Side-chain replacements in a nanobody against an alphaproteobacterial regulator

The target is a regulator protein from Alphaproteobacteria, possibly just one domain of it: MTDSAEPTTVRRVRIMIVEDDALVALGIRCTLDELGYEVCGVAASEPEALALAGRTQPELALMDIRLRGPTDGIDTARRLRAEFGIRSVYLSAYTDHQTMSRITSTYPLGFVQKPYSAVQLRMALDLAVRRLGA

The starting nanobody, numbered sequentially along its chain rather than by an antibody scheme: QVQLVESGGGLVQAGGSLRLSCAASGSDVGDHYMGWYRQAPGKQRELVAAILSSGTTNYADSVKGRFTISRDNAKNTVYLQMNSLKPGDTAVYYCNLKEFRGLYVIDYWGQGTQVTVSS

All the structures and changes in binding described here are computed predictions, not measurements.

In the starting model, the binder's CDR3 runs along the target's N-terminal segment like an extra β-strand. Binder L103, V105, D107 and framework W109 make backbone hydrogen bonds with target V13, R11, T9 and P7, respectively. Nearby, binder F100 rests on the end of the target's last helix, at L132 and G133. CDR2 meets the target's C-terminal G133 and A134 as well as its Y107, and framework L47 lies against target F84. Each variant is built on, and compared with, the best design so far, called the template.

1. T56F/V105W/I106H is far less likely to bind, by the model, and yields no reliable pose. In the template, binder T56 leans on target Y107, V105 pairs with and lies against target R11, and I106 covers target V10. Two replacements thus fall in the paired strand, where a bulky tryptophan or a polar histidine may fit poorly, but the three effects cannot be separated.

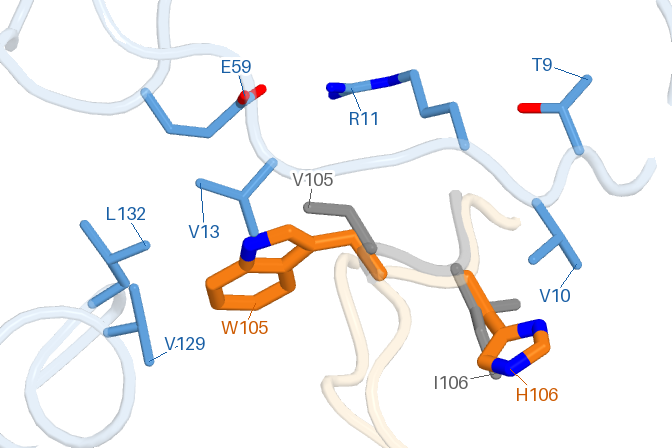
V105W and I106H, with the variant laid onto the earlier pose near target V10, R11 and V13; old side chains are gray, new ones orange and target residues blue. The close-ups each come from a single predicted structure, whose polar contacts are dashed; some don't hold up in repeat predictions, and the text doesn't count them.

2. S53R/F100L ranks far worse, and again the model cannot place the binder with confidence. Binder S53 normally hydrogen-bonds to the backbone of target G133, while F100 covers target L132 and G133. Both replacements act on the same helix end: arginine may crowd it, and leucine offers it less surface than a ring.

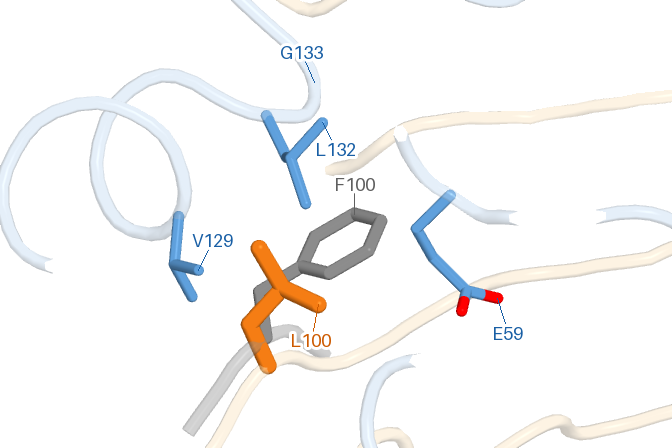
F100L beside target E59, V129, L132 and G133.

3. L103Y leaves predicted binding about the same. The binder's tyrosine keeps the backbone bond to target V13 and the contact with Y37, exchanging target G36 for L35. This position apparently has room for a ring but gains nothing from it. The starting design remains the template.

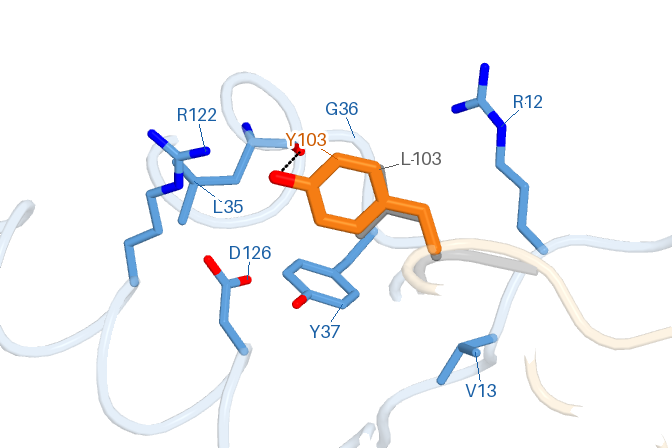
L103Y beside target V13, L35, G36 and Y37.

4. Y33K/N58D/Y108I is predicted to bind more tightly and becomes the template. Binder N58 only grazes target R81, whereas D58 lies against it and forms a salt bridge. Binder K33 remains peripheral, like the tyrosine before it, and I108 loses the old ring's contact with target T8. Elsewhere, binder F100 reaches target E59 and I106 slips off target V10. The new charge pair is the most plausible source of the gain, though it is not tested alone.

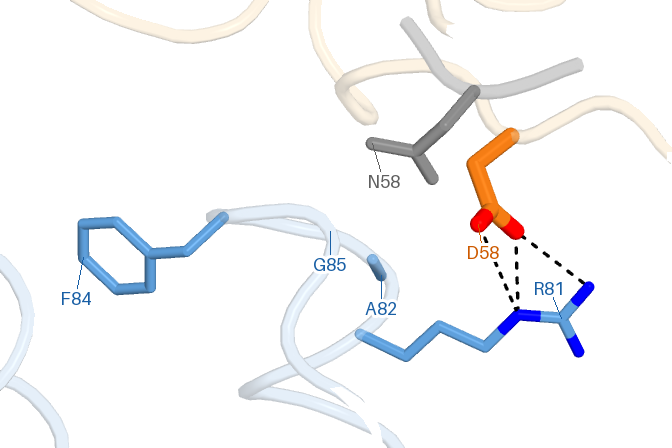
N58D beside target R81, A82, F84 and G85.

5. With D107Y/I108F, the modelled interaction gets weaker. The binder's new Y107 keeps the backbone bond to target T9 and hydrogen-bonds to target R11 and E59, but gives up the aspartate's salt bridge to R11. Binder F108 picks up target T8, and I106 returns to target V10. These added contacts may be too little to compensate for the lost charge pair.

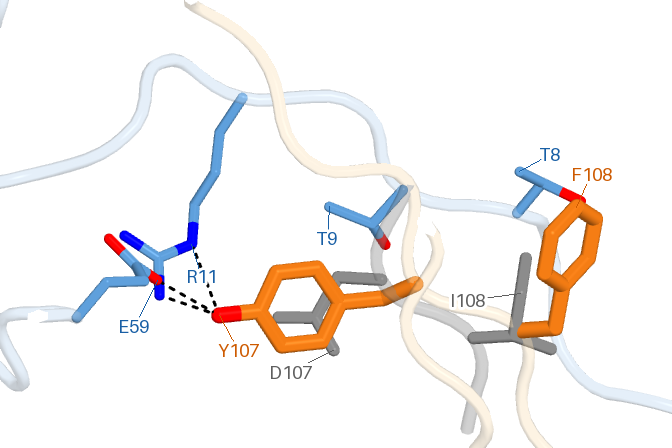
D107Y and I108F beside target T8, T9, R11 and E59.

6. Y104D/I108Y also ranks worse. Binder Y104 lies against target R11 and R12, and the aspartate trades that packing for a salt bridge to R12. Binder Y108 regains target T8, while F100 loses target E59. An exposed salt bridge competes with water and may be worth less here than a ring against arginine, although the replacement at 108 could contribute too.

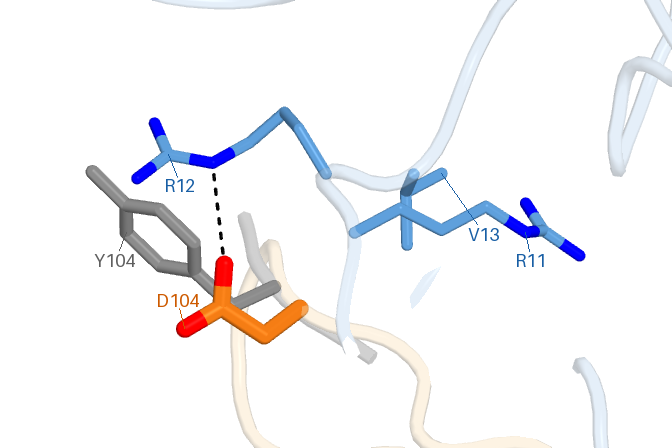
Y104D beside target R11, R12 and V13.

7. K33Q/L52H/I108S makes no real difference to the ranking, so the template stays. Binder Q33 settles against target G133, H52 covers target G133 and A134 as the leucine does, and S108 hydrogen-bonds to target T8. These positions seem to accept polar side chains, unless gains and losses are cancelling.

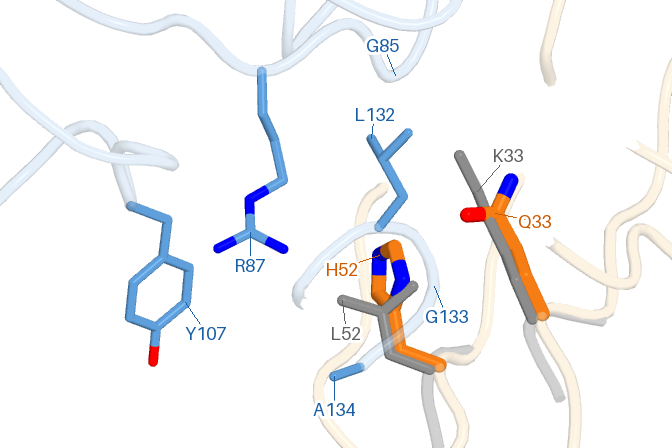
L52H and K33Q near target L132, G133 and A134.

8. I106L strengthens the modelled interaction and is carried forward. In the template, binder I106 only brushes target T9 and V10. Leucine packs properly on V10, and binder Y104 now reaches that valine too. Since the two side chains are isomers, the gain presumably comes from shape: moving the branch one carbon outward lets a small hydrophobic cluster close around target V10.

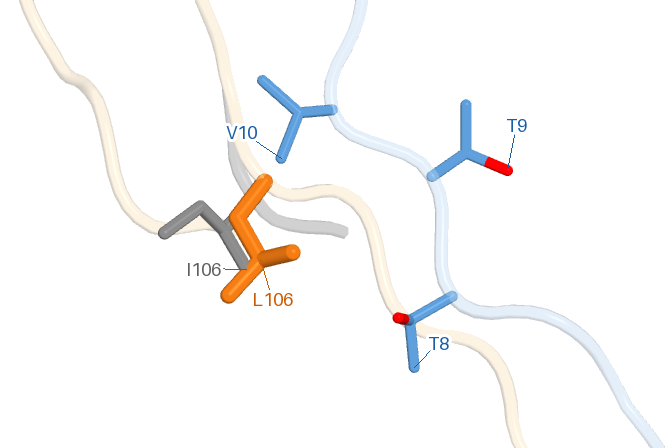
I106L beside target T8, T9 and V10.

9. K33Y/L103V is more likely to bind, by the model, and becomes the next template. Binder position 33 returns to its original tyrosine and still makes only glancing contact. V103 keeps the leucine's backbone bond to target V13 and its packing on G36 and Y37. The differences lie elsewhere: binder F100 reaches target V13 and S54 gains a backbone bond with target A134, while T56 leaves target Y107 and Y104 leaves target R11. Valine's preference for strands may help seat CDR3, but neither replacement can be credited alone.

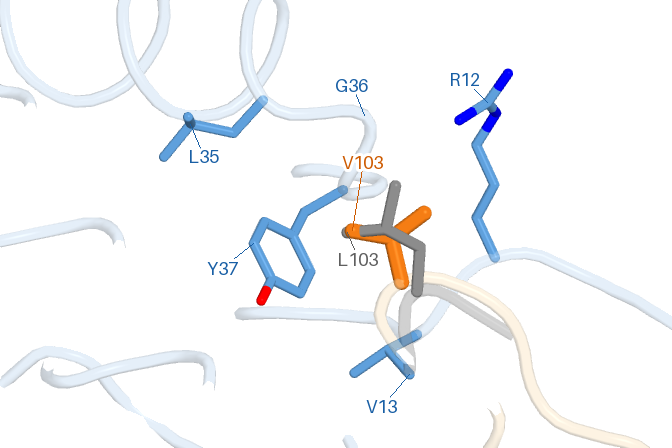
L103V beside target V13, G36 and Y37.

10. F100V is predicted to bind much more weakly. Binder F100 spans target V13, E59, V129, L132 and G133, whereas valine reaches only V129 and L132. Binder S54 also loses its backbone bond with target A134, and D107 ends up near the like-charged target E59. This single replacement suggests that the ring is needed to fill the space between the target's first strand and last helix.

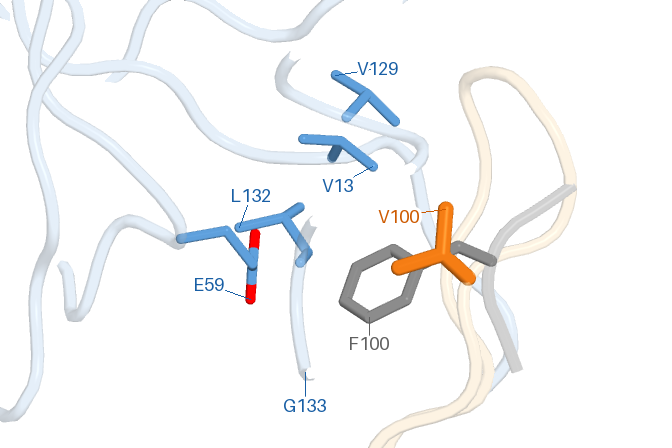
F100V among target V13, E59, V129, L132 and G133.

11. R101G/D107R ranks far below the template. The binder adopts a different pose, in which G101 makes a backbone bond with target Y116; the original R101 merely skims target V10. Binder R107 has no stable partner, so the bond to target T9 and the salt bridge to target R11 are gone. Repulsion from R11 is a likely cause, though glycine could also loosen the loop.

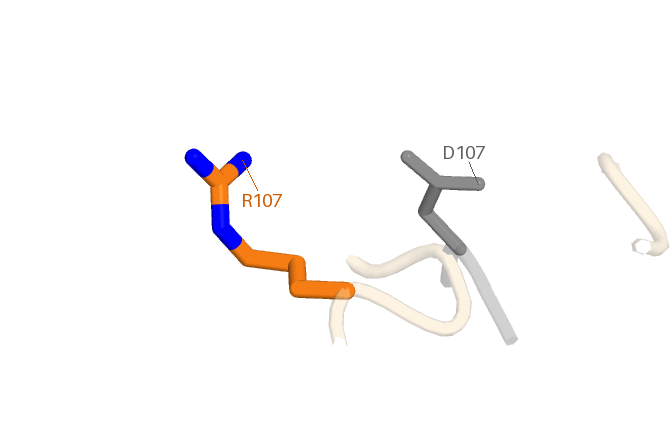
D107R, with the old binder laid onto the new pose and no target residue near enough to draw.

12. For H32Y/Y33L/F100M, binding is far less likely by the model, and no dependable pose emerges. In the template, binder H32 and Y33 only graze the helix end around target G133, while F100 is extensively packed. Flexible methionine may be a poor substitute for the ring, consistent with F100V, but the CDR1 replacements could matter as well.

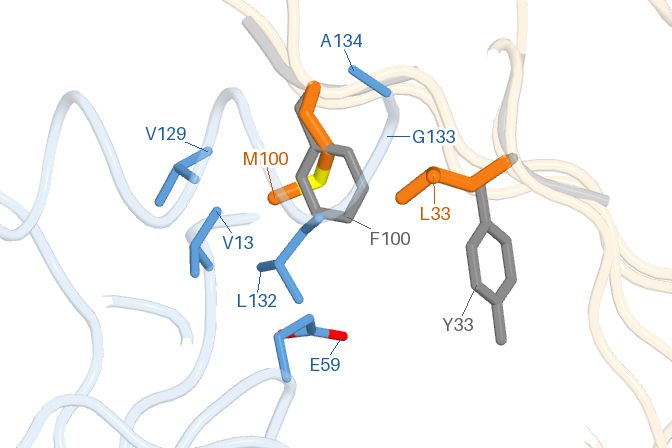
F100M and Y33L, with the variant laid onto the earlier pose near target V13, E59, V129 and L132.

13. L106F greatly weakens the modelled interaction. The pose shifts, and binder F106 finds no steady contact in place of the leucine's packing on target V10. Hydrophobicity alone is evidently not enough. Together with I106L, this suggests a close steric fit that a rigid ring cannot match.

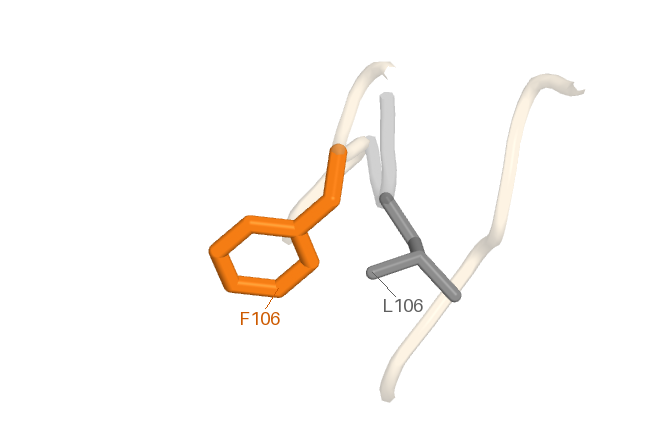
L106F, with the old binder laid onto the new pose and no target residue near enough to draw.

14. Y33H/S54D/Y104F ranks far worse, with no trustworthy pose. Binder S54 normally hydrogen-bonds to the backbone of target A134, and an aspartate could be repelled by the carboxylate that ends the modelled chain there. Binder F104 lacks the hydroxyl available for tyrosine's hydrogen bond to target R12. The third replacement alters a residue that only skims target L132 and G133, and any of the three might be responsible.

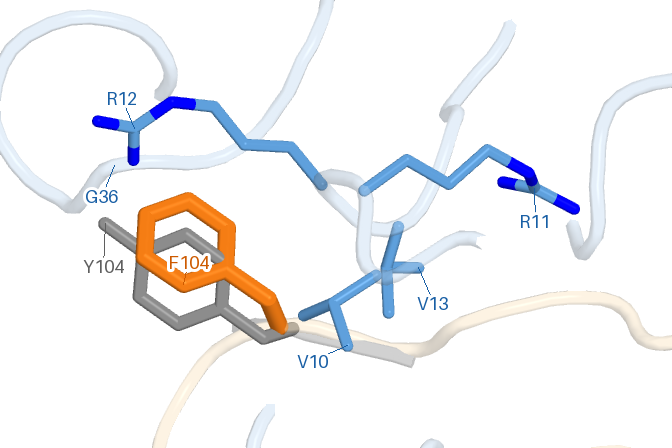
Y104F, with the variant laid onto the earlier pose near target V10, R11 and R12.

15. Y33H on its own is predicted to bind much more weakly. Binder H33 gains a hydrogen bond to the backbone of target L132, but the pose shifts: binder L52 comes off target G133 and A134, and framework R45 loses its bond to target Q57. This replacement could therefore account for the previous result by itself. The tyrosine's sparse contacts do not explain so large a drop, especially as lysine and glutamine are tolerated in earlier backgrounds.

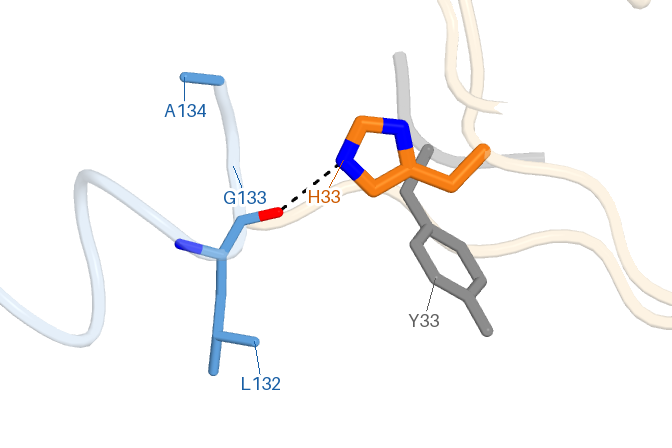
Y33H beside target L132, G133 and A134.

16. V103W/V105Q is much less likely to bind, by the model. In the template, binder V103 and V105 pair with target V13 and R11. Here the binder docks differently, with W103 lacking any lasting contact and Q105 only brushing target V24 and K114. Since tyrosine is tolerated at 103, an aromatic ring as such is probably not the problem. Tryptophan's greater bulk or the loss of a strand-favoring valine at 105 may be.

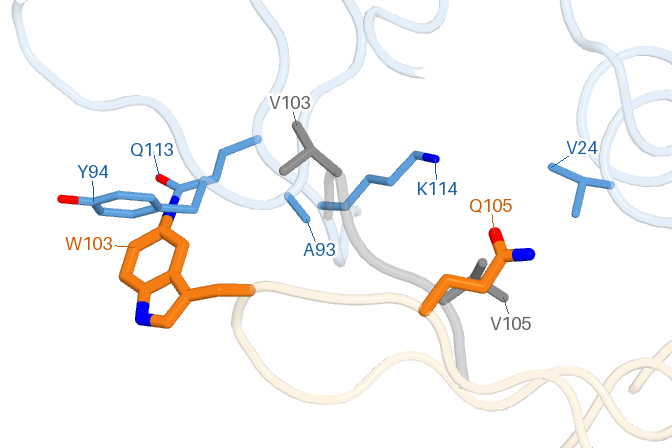
V103W and V105Q, with the old binder laid onto the new pose near target V24, A93, Y94, Q113 and K114.

17. I108D ranks worse. Binder I108 packs on target T8 in the current template, and the aspartate keeps that contact while adding a hydrogen bond. However, binder D107 no longer lies against target R11, and F100 loses target V13. As serine is tolerated here in combination, the charge may be the trouble, perhaps by unsettling the neighboring D107.

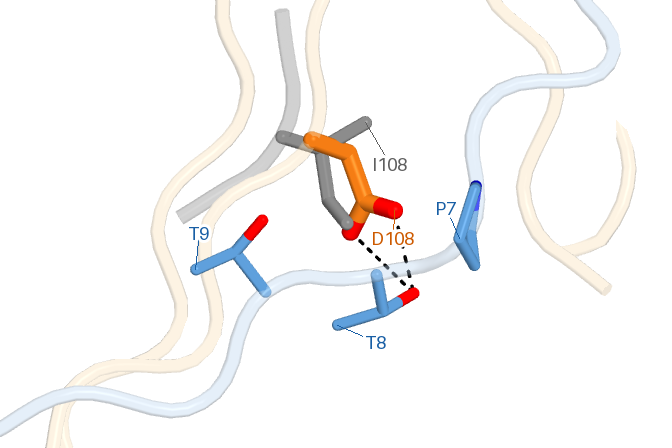
I108D beside target P7, T8 and T9.

18. With V105Y/D107F, the modelled interaction becomes far weaker and the binder has no well-defined pose. In the template, binder V105 lies on target R11 and V13, and D107 forms the salt bridge to R11. Two large rings on the same face of the strand may crowd that arginine while leaving its charge unpaired, though their separate effects are unknown.

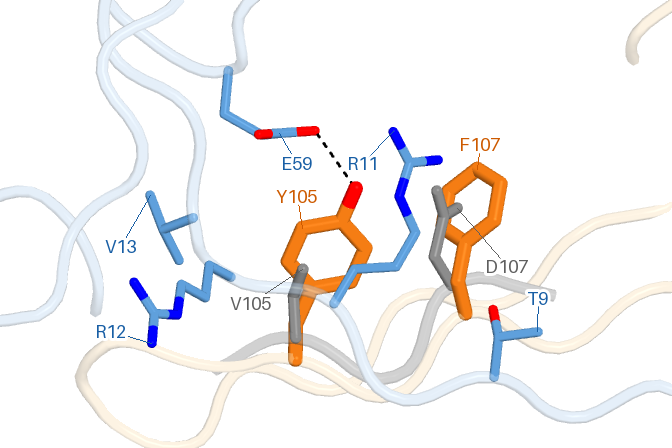
V105Y and D107F near target T9, R11, V13 and E59.

The best design overall is variant 9, which carries N58D/L103V/I106L/Y108I relative to the start. It ranks far better than the starting nanobody, and its interface is predicted with confidence: QVQLVESGGGLVQAGGSLRLSCAASGSDVGDHYMGWYRQAPGKQRELVAAILSSGTTDYADSVKGRFTISRDNAKNTVYLQMNSLKPGDTAVYYCNLKEFRGVYVLDIWGQGTQVTVSS

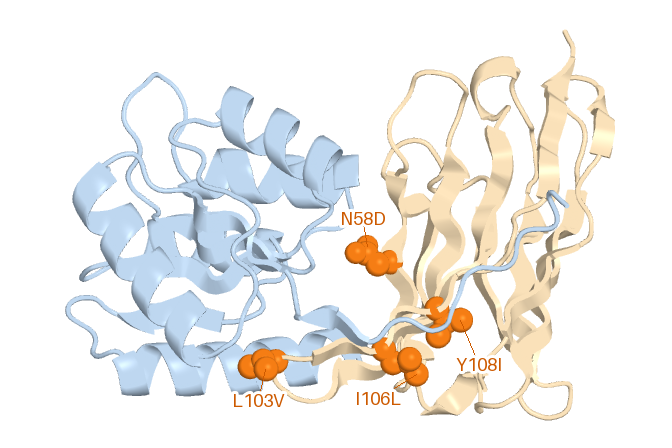
The final complex, with the target pale blue, the binder pale orange and the side chains that differ from the start as orange spheres.

The predictions favor a binder whose CDR3 pairs with the target's T9 to V13 segment and fits closely around it. The clearest preferences, from single replacements, are for phenylalanine at binder 100, between target V13 and the last helix, and leucine at binder 106, on target V10. Variants with several replacements also point to valine at binder 103 and 105, tyrosine at 104 against target V10 and R12, and aspartates at 107 and 58 to pair with target R11 and R81. The binder's serines at 53 and 54 hold the backbone of target G133 and A134 throughout the best model and are worth keeping, as is tyrosine at 33.

The predictions argue against shrinking binder 100, or placing a ring at 106, histidine at 33 or aspartate at 108. Every variant that gives up V105 or D107 also ranks lower, though neither is replaced alone. A new hydrogen bond or salt bridge is not enough in itself: the model favors it only where the strand pairing and the surrounding packing survive.